Client: The target is an invasion associated locus B family protein from Hyphomicrobiales: MVRPVQLPKGASAISETYGDWIVKCLLDGGAKLCTLGQTQLSKETNQQIFAIELIPRDGKAEGNILMPFGLTLDTGAVVKLDGRDLEQTRFSTCTAQGCLLPVSFPTAVTDTISKAKTLTIAAQNINGGQAVVFNVPLNGFGAALERTIQLGT

The starting minibinder is: PRIRYVHADEDPEAMEEFRRWFGQRLVAALLSPVFSGPRGRALYELAERLRSDHPEEAREAREAYDAQ

Folding the sequences together gives this model.
């Protein structure tokens, strides 16, 4: 039995904003992909300096964190939730937009993030190894995650 | 929640904006081992369709997929 692949209102693409998080879906050629994420821009340059993008599936939310250039790659990054180490991850590769940290959050972790107030990603600057910390606002994360799953089904 | 619907037949410029945005994001998605197999193939095929319209973004996604 095959259900039609579609989005609400017969849309071809959709964007929904939940607080600090944006849900986006694309329907193209019978394939549907939905993601949740957020992007932070430098107020000085208006260039993207951080992003996190997640695709929920199979009881997980998986994707990447995009960090700016100029970080020590060998030491990776530490992900903290409400001051507690959640995971340490290593950079996988860099693109024209920055360097990628893969993340994989099972349901237990996303439940914890949904209840948390503070998520931070910390790495080291190549100049003297100073800490570079990005704060990830979490208002709307749980609602955005739930909606991304609904839209992707 | 603030909602934006896009219909390809009514607003092709907005649809191209979404396709370009997803082309950039598929590089990140295709770097995950969990996108191998049938799901990875579906994302690969989407990246190839986007490549015909947005070759720079699709090329990055293809290279990431092939490197898995």
């Amino acid at each position: 039995m095959v259900r039609p692949v579609q989005l609400p209102k017969g849309a071809s693409a959709i964007s929904e904003t939940y607080g600090d998080w944006i849900v986006k879906c694309l329907l193209d050629g019978g394939a549907k992909l939905c993601t949740l994420g957020q992007t932070q821009l430098s107020k000085e340059t208006n260039q993207q300096i951080f992003a996190i993008e997640l695709i929920p599936r199979d009881g997980k939310a998986e994707g990447n964190i995009l960090m700016p250039f100029g970080l020590t790659l060998d030491t990776g990054a530490v992900v903290k939730l409400d001051g507690r180490d959640l995971e340490q991850t290593r950079f996988s590769t860099c693109t024209a937009q920055g360097c990628l940290l893969p993340v994989s959050f099972p349901t237990a972790v996303t439940d914890t993030i949904s209840k948390a107030k503070t998520l931070t990603i910390a790495a080291q600057n190549i100049n003297g190894g100073q800490a570079v910390v990005f704060n990830v606002p979490l208002n709307g994360f749980g609602a955005a995650l739930e909606r991304t799953i609904q839209l992707g089904t | 929640p603030r909602i934006r619907y896009v219909h390809a037949d009514e607003d092709p410029e907005a649809m191209e904006e979404f396709r370009r945005w997803f082309g950039q994001r598929l590089v990140a998605a295709l770097l995950s081992p969990v996108f191998s197999g049938p799901r990875g193939r579906a994302l690969y095929e989407l990246a190839e369709r986007l490549r015909s319209d947005h070759p720079e973004e699709a090329r990055e996604a293809r290279e990431a997929y092939d490197a898995q």

Consultant: All structures and binding effects here are computed, and only experiments could confirm them.

Client: The binder's first helix takes leucine in place of Met15, which touches target Ser12 and Ala13, and phenylalanine in place of Trp21, which touches target Lys24 and Glu53. Would this variant outcompete the start?

Consultant: Plausibly not; they are predicted to be evenly matched, so the start remains the running best. Leucine keeps target Ser12 and phenylalanine keeps both partners, so a smaller ring may suffice.

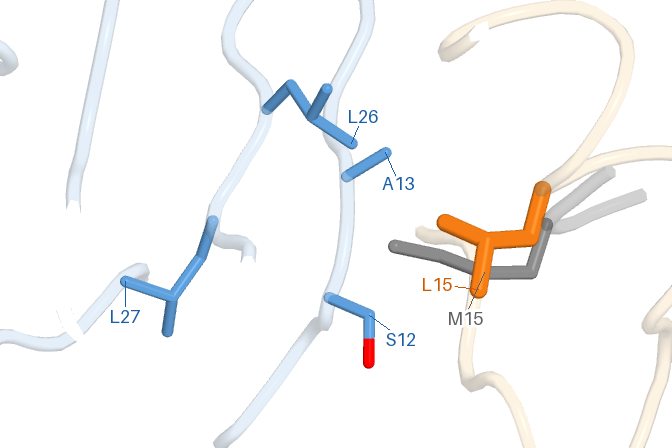
Leucine (orange) in place of binder Met15 (gray), with target Ser12 and Ala13 (blue). Only one of the repeated predictions is pictured each time, with dashes for its possible hydrogen bonds; the text follows the consensus of the predictions, so the two can differ.

Client: Tryptophan in place of Arg4 alters a strand paired with target Ser15. With glycine in place of Trp21, is affinity intact?

Consultant: No, predicted affinity drops. The pairing survives, but glycine loses target Lys24 and Glu53 and may loosen the helix.

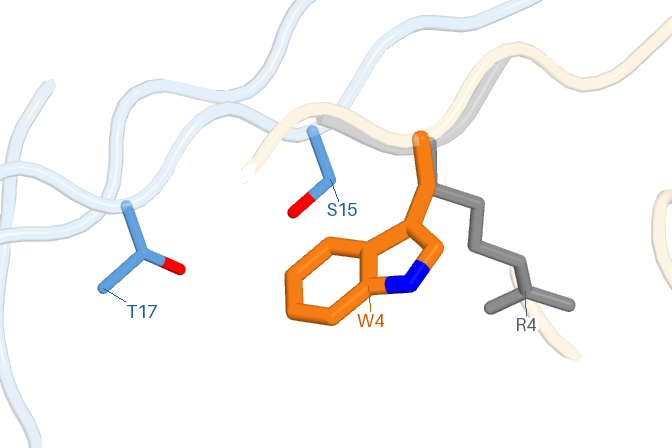
Tryptophan in place of Arg4, with target Ser15 and Thr17.

Client: Binder Phe18 covers target Ala13 through Ser15, and binder Phe22 covers target Lys24 through Leu26, plus Leu33. Do serine and arginine in their respective places strengthen or weaken binding?

Consultant: They are predicted to weaken it greatly. No reliable bound arrangement emerges, perhaps because two hydrophobic anchors vanish together.

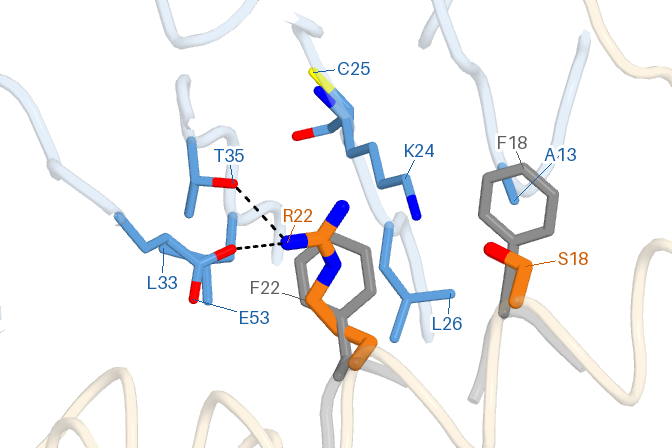
Serine and arginine in place of Phe18 and Phe22, with target Ala13, Lys24 and Leu33.

Client: True or false: lysine in place of Phe18, with serine in place of Ala29, which grazes target Ile55 and Asn64, would boost affinity.

Consultant: False; predicted affinity goes down. Lysine keeps only target Ala13 and sits near target Lys24, which probably repels it.

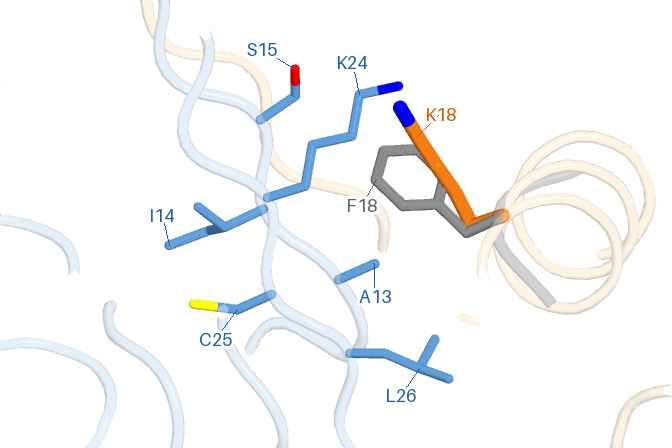
Lysine in place of Phe18, with target Ala13 and Lys24.

Client: True or false: histidine in place of Phe22, with isoleucine in place of Val27, which brushes target Thr95, would cost binding.

Consultant: True, much predicted binding is lost. Isoleucine makes no lasting contact, while histidine loses target Cys25 and may be too polar for this patch.

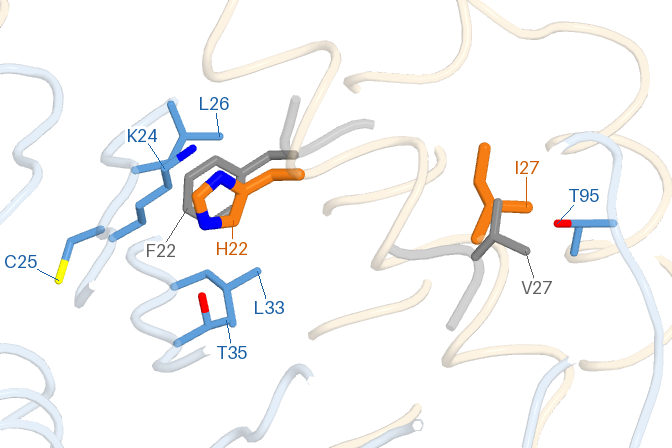
Histidine and isoleucine in place of Phe22 and Val27, with target Cys25, Leu33 and Thr95.

Client: The second helix takes alanine in place of Arg39, beside target Arg57, and phenylalanine in place of Leu46, against target Leu26 and Asp28. Would this outcompete the running best?

Consultant: Yes, it is predicted to, and both swaps carry forward. Alanine removes a like-charge pairing, and phenylalanine spans target Leu26, Ala31, Lys32 and Leu33. Either could help.

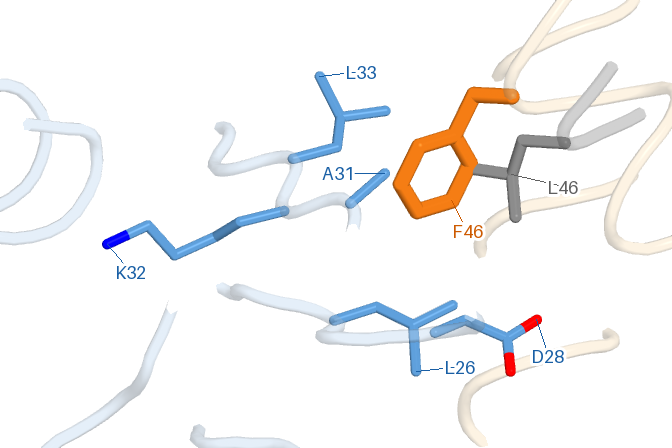
Phenylalanine in place of Leu46, with target Leu26, Ala31, Lys32 and Leu33.

Client: Binder loop residue His7 touches target Ala11 and hydrogen-bonds to the backbone of target Lys9. Does tryptophan there, with tyrosine in place of Phe22, leave affinity intact?

Consultant: No, modelled affinity drops sharply. Tryptophan keeps both contacts. Tyrosine bonds to the target backbone at Lys24 and Leu33, which may not repay burying its hydroxyl.

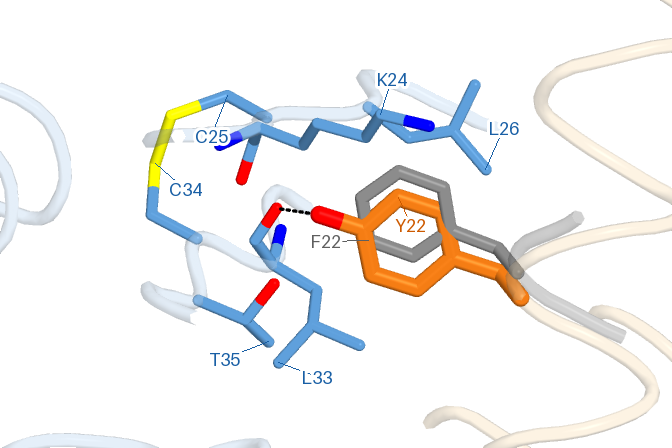
Tyrosine in place of Phe22, with target Lys24 and Leu33.

Client: Does leucine in place of both Met15, now touching only target Ser12, and the new Phe46 strengthen or weaken binding?

Consultant: It is predicted to weaken it. Binder Leu15 keeps its contact, but Leu46 reaches only target Asp28, suggesting that the ring's broader coverage matters.

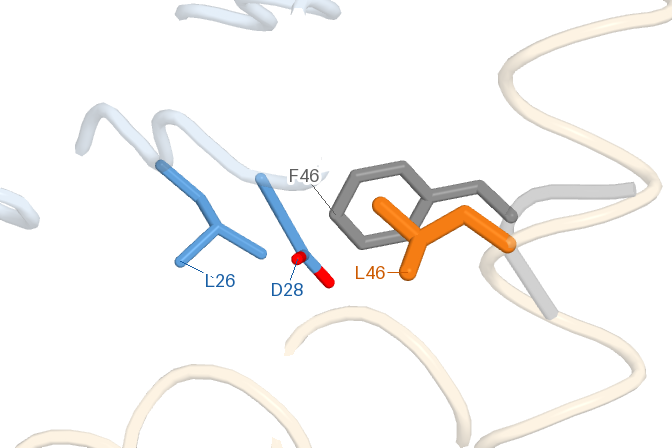
Leucine in place of Phe46, the old binder overlaid on the new pose, with target Leu26 and Asp28.

Client: True or false: leucine in place of Met15, with glutamate in place of Ala42, a second-helix residue without steady contacts, would boost affinity.

Consultant: True, predicted affinity goes up, and both swaps stay. Leucine still touches target Ser12, while glutamate forms a salt bridge with target Arg57, a plausible contributor.

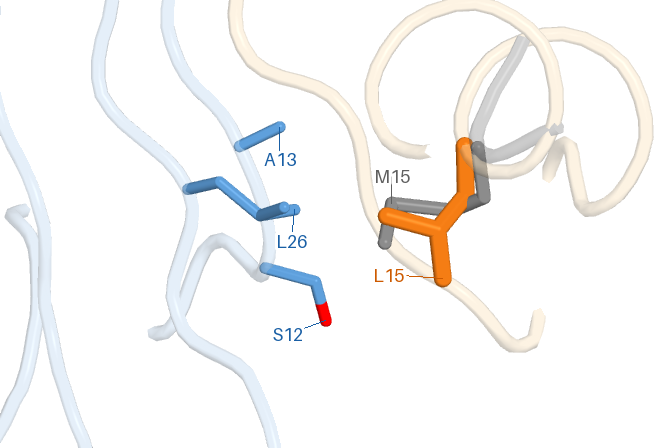
Leucine in place of Met15, with target Ser12, Ala13 and Leu26.

Client: True or false: glutamate in place of Pro38 and leucine in place of Leu60, in the second and third helices and both lacking steady contacts, would cost binding.

Consultant: False; predicted binding improves greatly, making this the running best. Glutamate only grazes target Arg57, and leucine has no steady partner. Binder Arg49 regains its salt bridge and backbone bond to target Asp28, but the swapped residues' contacts don't explain the gain.

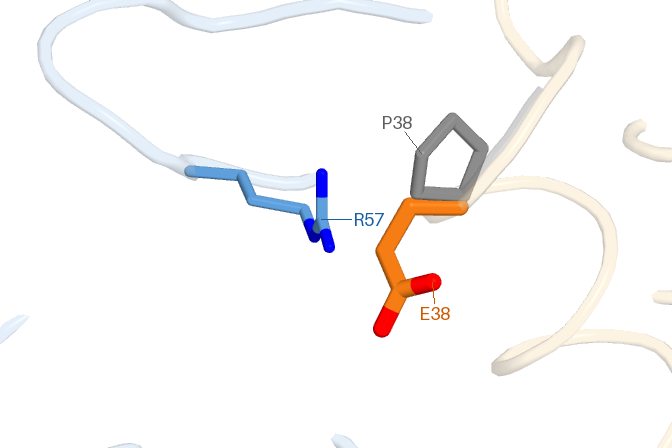
Glutamate in place of Pro38, with target Arg57.

Client: Take valine in place of Pro1, against target Tyr18, and histidine in place of loop residue Phe35, against target Ile55, Glu62 and Gly63. Would this outcompete the running best?

Consultant: No, it is predicted to lose heavily. Valine keeps its contact. Histidine bonds to the backbone of target Glu62 but loses Gly63, and probably suits target Ile55 less well.

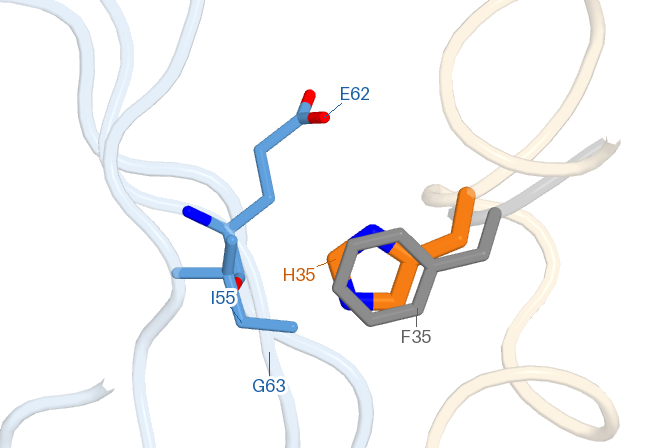
Histidine in place of Phe35, with target Ile55, Glu62 and Gly63.

Client: Does arginine in place of His7, with leucine in place of Ala28, whose backbone bonds to target Asn64, leave affinity intact?

Consultant: No, computed affinity drops. Both hydrogen bonds persist and leucine reaches target Thr95, but arginine loses target Ala11 and binder Arg49 loses its salt bridge. Either loss might matter.

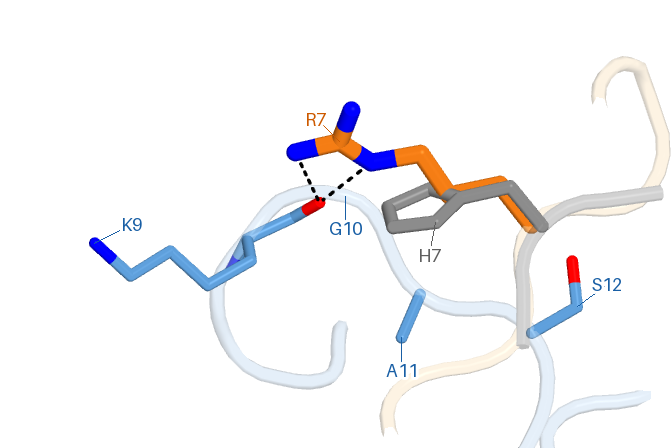
Arginine in place of His7, with target Lys9 and Ala11.

Client: Does tyrosine in place of Phe22, with lysine in place of Pro33, a loop residue against target Ser92 and Pro102, strengthen or weaken binding?

Consultant: It is predicted to weaken it severely. Lysine loses both contacts. Tyrosine adds hydrogen bonds, including one to target Thr35, but again its hydroxyl may be costly to bury.

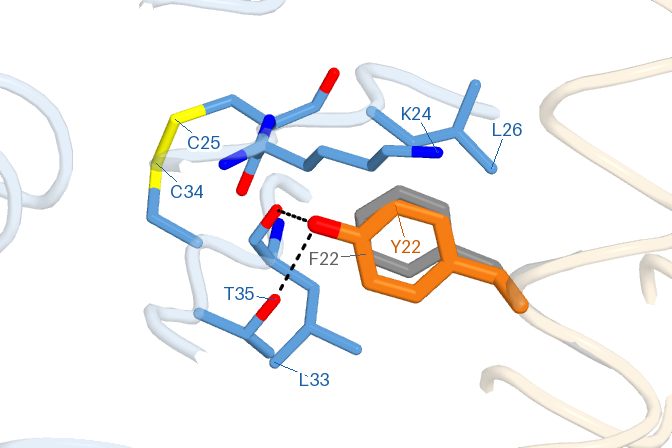
Tyrosine in place of Phe22, with target Lys24, Cys25, Leu33 and Thr35.

Client: True or false: histidine in place of Arg4, with tyrosine in place of Arg49, which grips target Asp28 and touches Ala31, would boost affinity.

Consultant: False; expected affinity falls steeply. Strand pairing holds and tyrosine lies against the target, but the salt bridge and hydrogen bond to target Asp28 disappear, a likely cost.

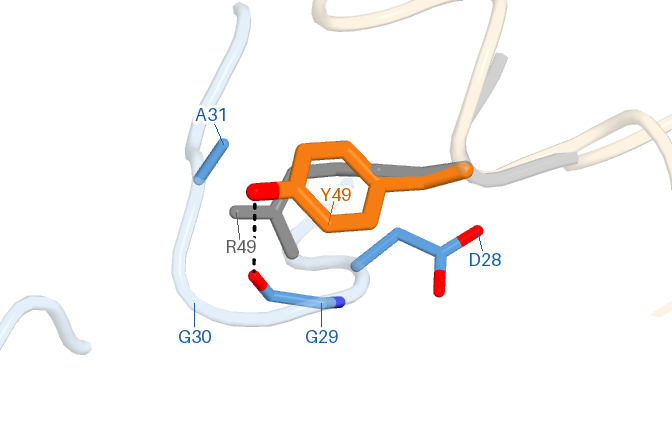
Tyrosine in place of Arg49, with target Asp28, Gly29 and Ala31.

Client: True or false: that same tyrosine, with lysine in place of binder Leu26, which touches target Leu33, would cost binding.

Consultant: True, the predicted loss is large. Tyrosine bonds to the backbone of target Gly29 but offers no charge, and lysine gives up the hydrophobic contact. Both may hurt.

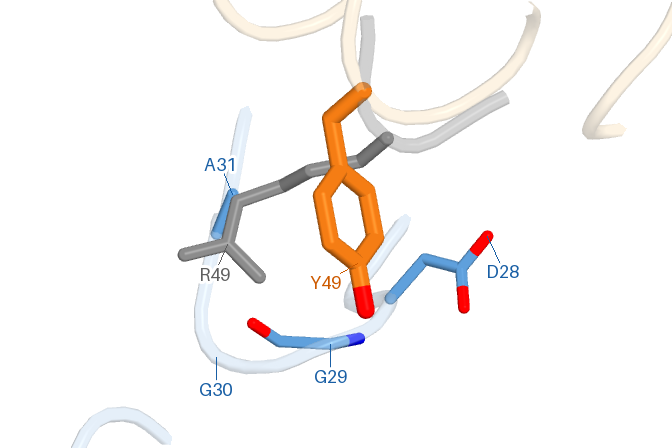
Tyrosine in place of Arg49, with target Asp28 through Ala31.

Client: Would histidine in place of Phe22, with glutamate in place of loop residue Val34, against target Glu62, outcompete the running best?

Consultant: No, it is predicted to fall far behind. Histidine keeps all four partners, though its polarity may be unwelcome. Glutamate shifts to target Ser104, possibly repelled by target Glu62.

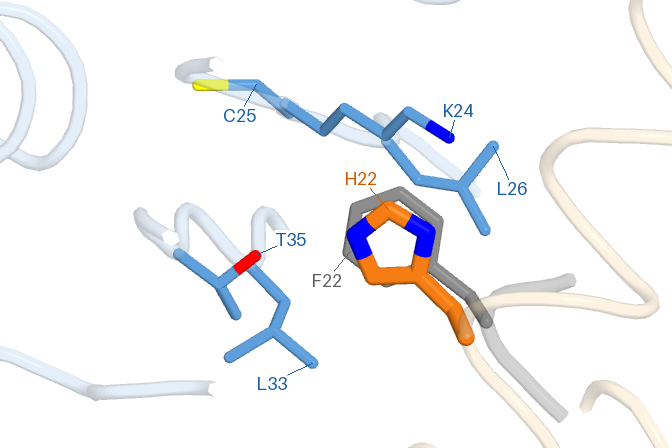
Histidine in place of Phe22, with target Lys24, Cys25, Leu26 and Leu33.

Client: Do threonine in place of Ala28 and isoleucine in place of Ala29, first-helix neighbours of target Asn64, leave affinity intact?

Consultant: No, modelled affinity plunges, although they reach target Leu100 and Ile55 respectively. The new contacts don't explain it; beta-branched side chains may strain the helix.

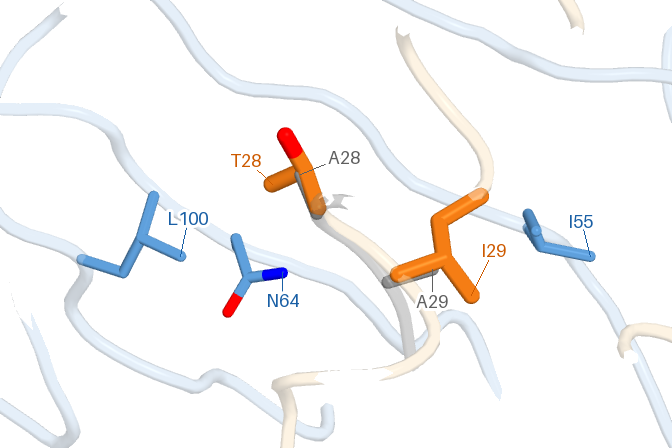
Threonine and isoleucine in place of Ala28 and Ala29, with target Ile55, Asn64 and Leu100.

Client: Do tyrosine in place of His7, beside target Lys9 and Ala11, and phenylalanine in place of Arg49, paired with target Asp28, strengthen or weaken binding?

Consultant: They are predicted to weaken it. Tyrosine keeps its partners and adds target Gly10, but phenylalanine cannot form arginine's polar bonds, which probably matters more.

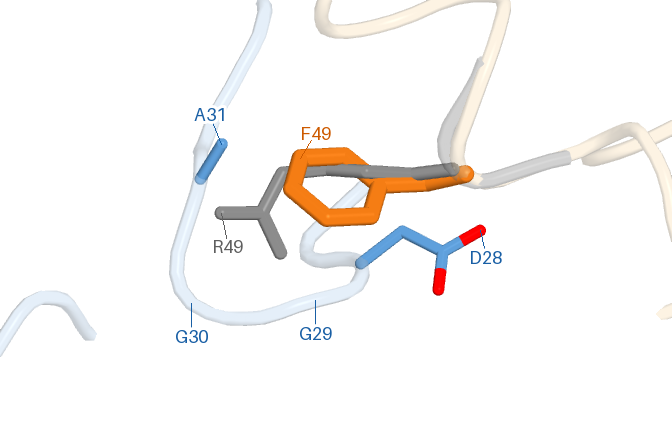
Phenylalanine in place of Arg49, with target Asp28, Gly29 and Ala31.

Client: Which design is best overall?

Consultant: The binder carrying Leu15, Glu38, Ala39, Glu42, Phe46 and Leu60 has a confidently modelled interface and is predicted to bind far better than the start: PRIRYVHADEDPEALEEFRRWFGQRLVAALLSPVFSGEAGRELYEFAERLRSDHPEEARLAREAYDAQ

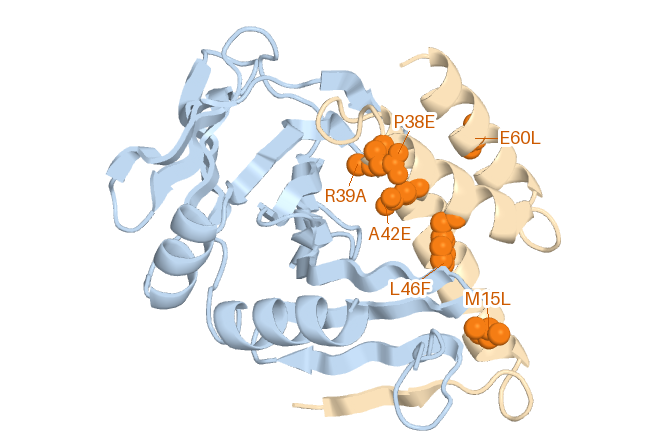
The final complex, target pale blue and binder pale orange, with changed side chains as orange spheres.

Client: What does this target want from a binder?

Consultant: The predictions favor a binder strand, Arg2 to Val6, paired along the target's Ser12 to Thr17, followed by hydrophobic packing. Binder Phe18 covers that target strand, binder Phe22 and Phe46 cover target Leu26 and Leu33, and binder Phe35 meets target Ile55. They also favor complementary charges: binder Arg49 at target Asp28, and neutral or acidic residues, such as binder Ala39 and Glu42, around target Arg57.

They disfavor polar replacements for those phenylalanines, even tyrosine for Phe22, along with aromatics for Arg49 and bulkier residues for Ala28 and Ala29. Because the swaps come in pairs, each single-position preference remains an inference.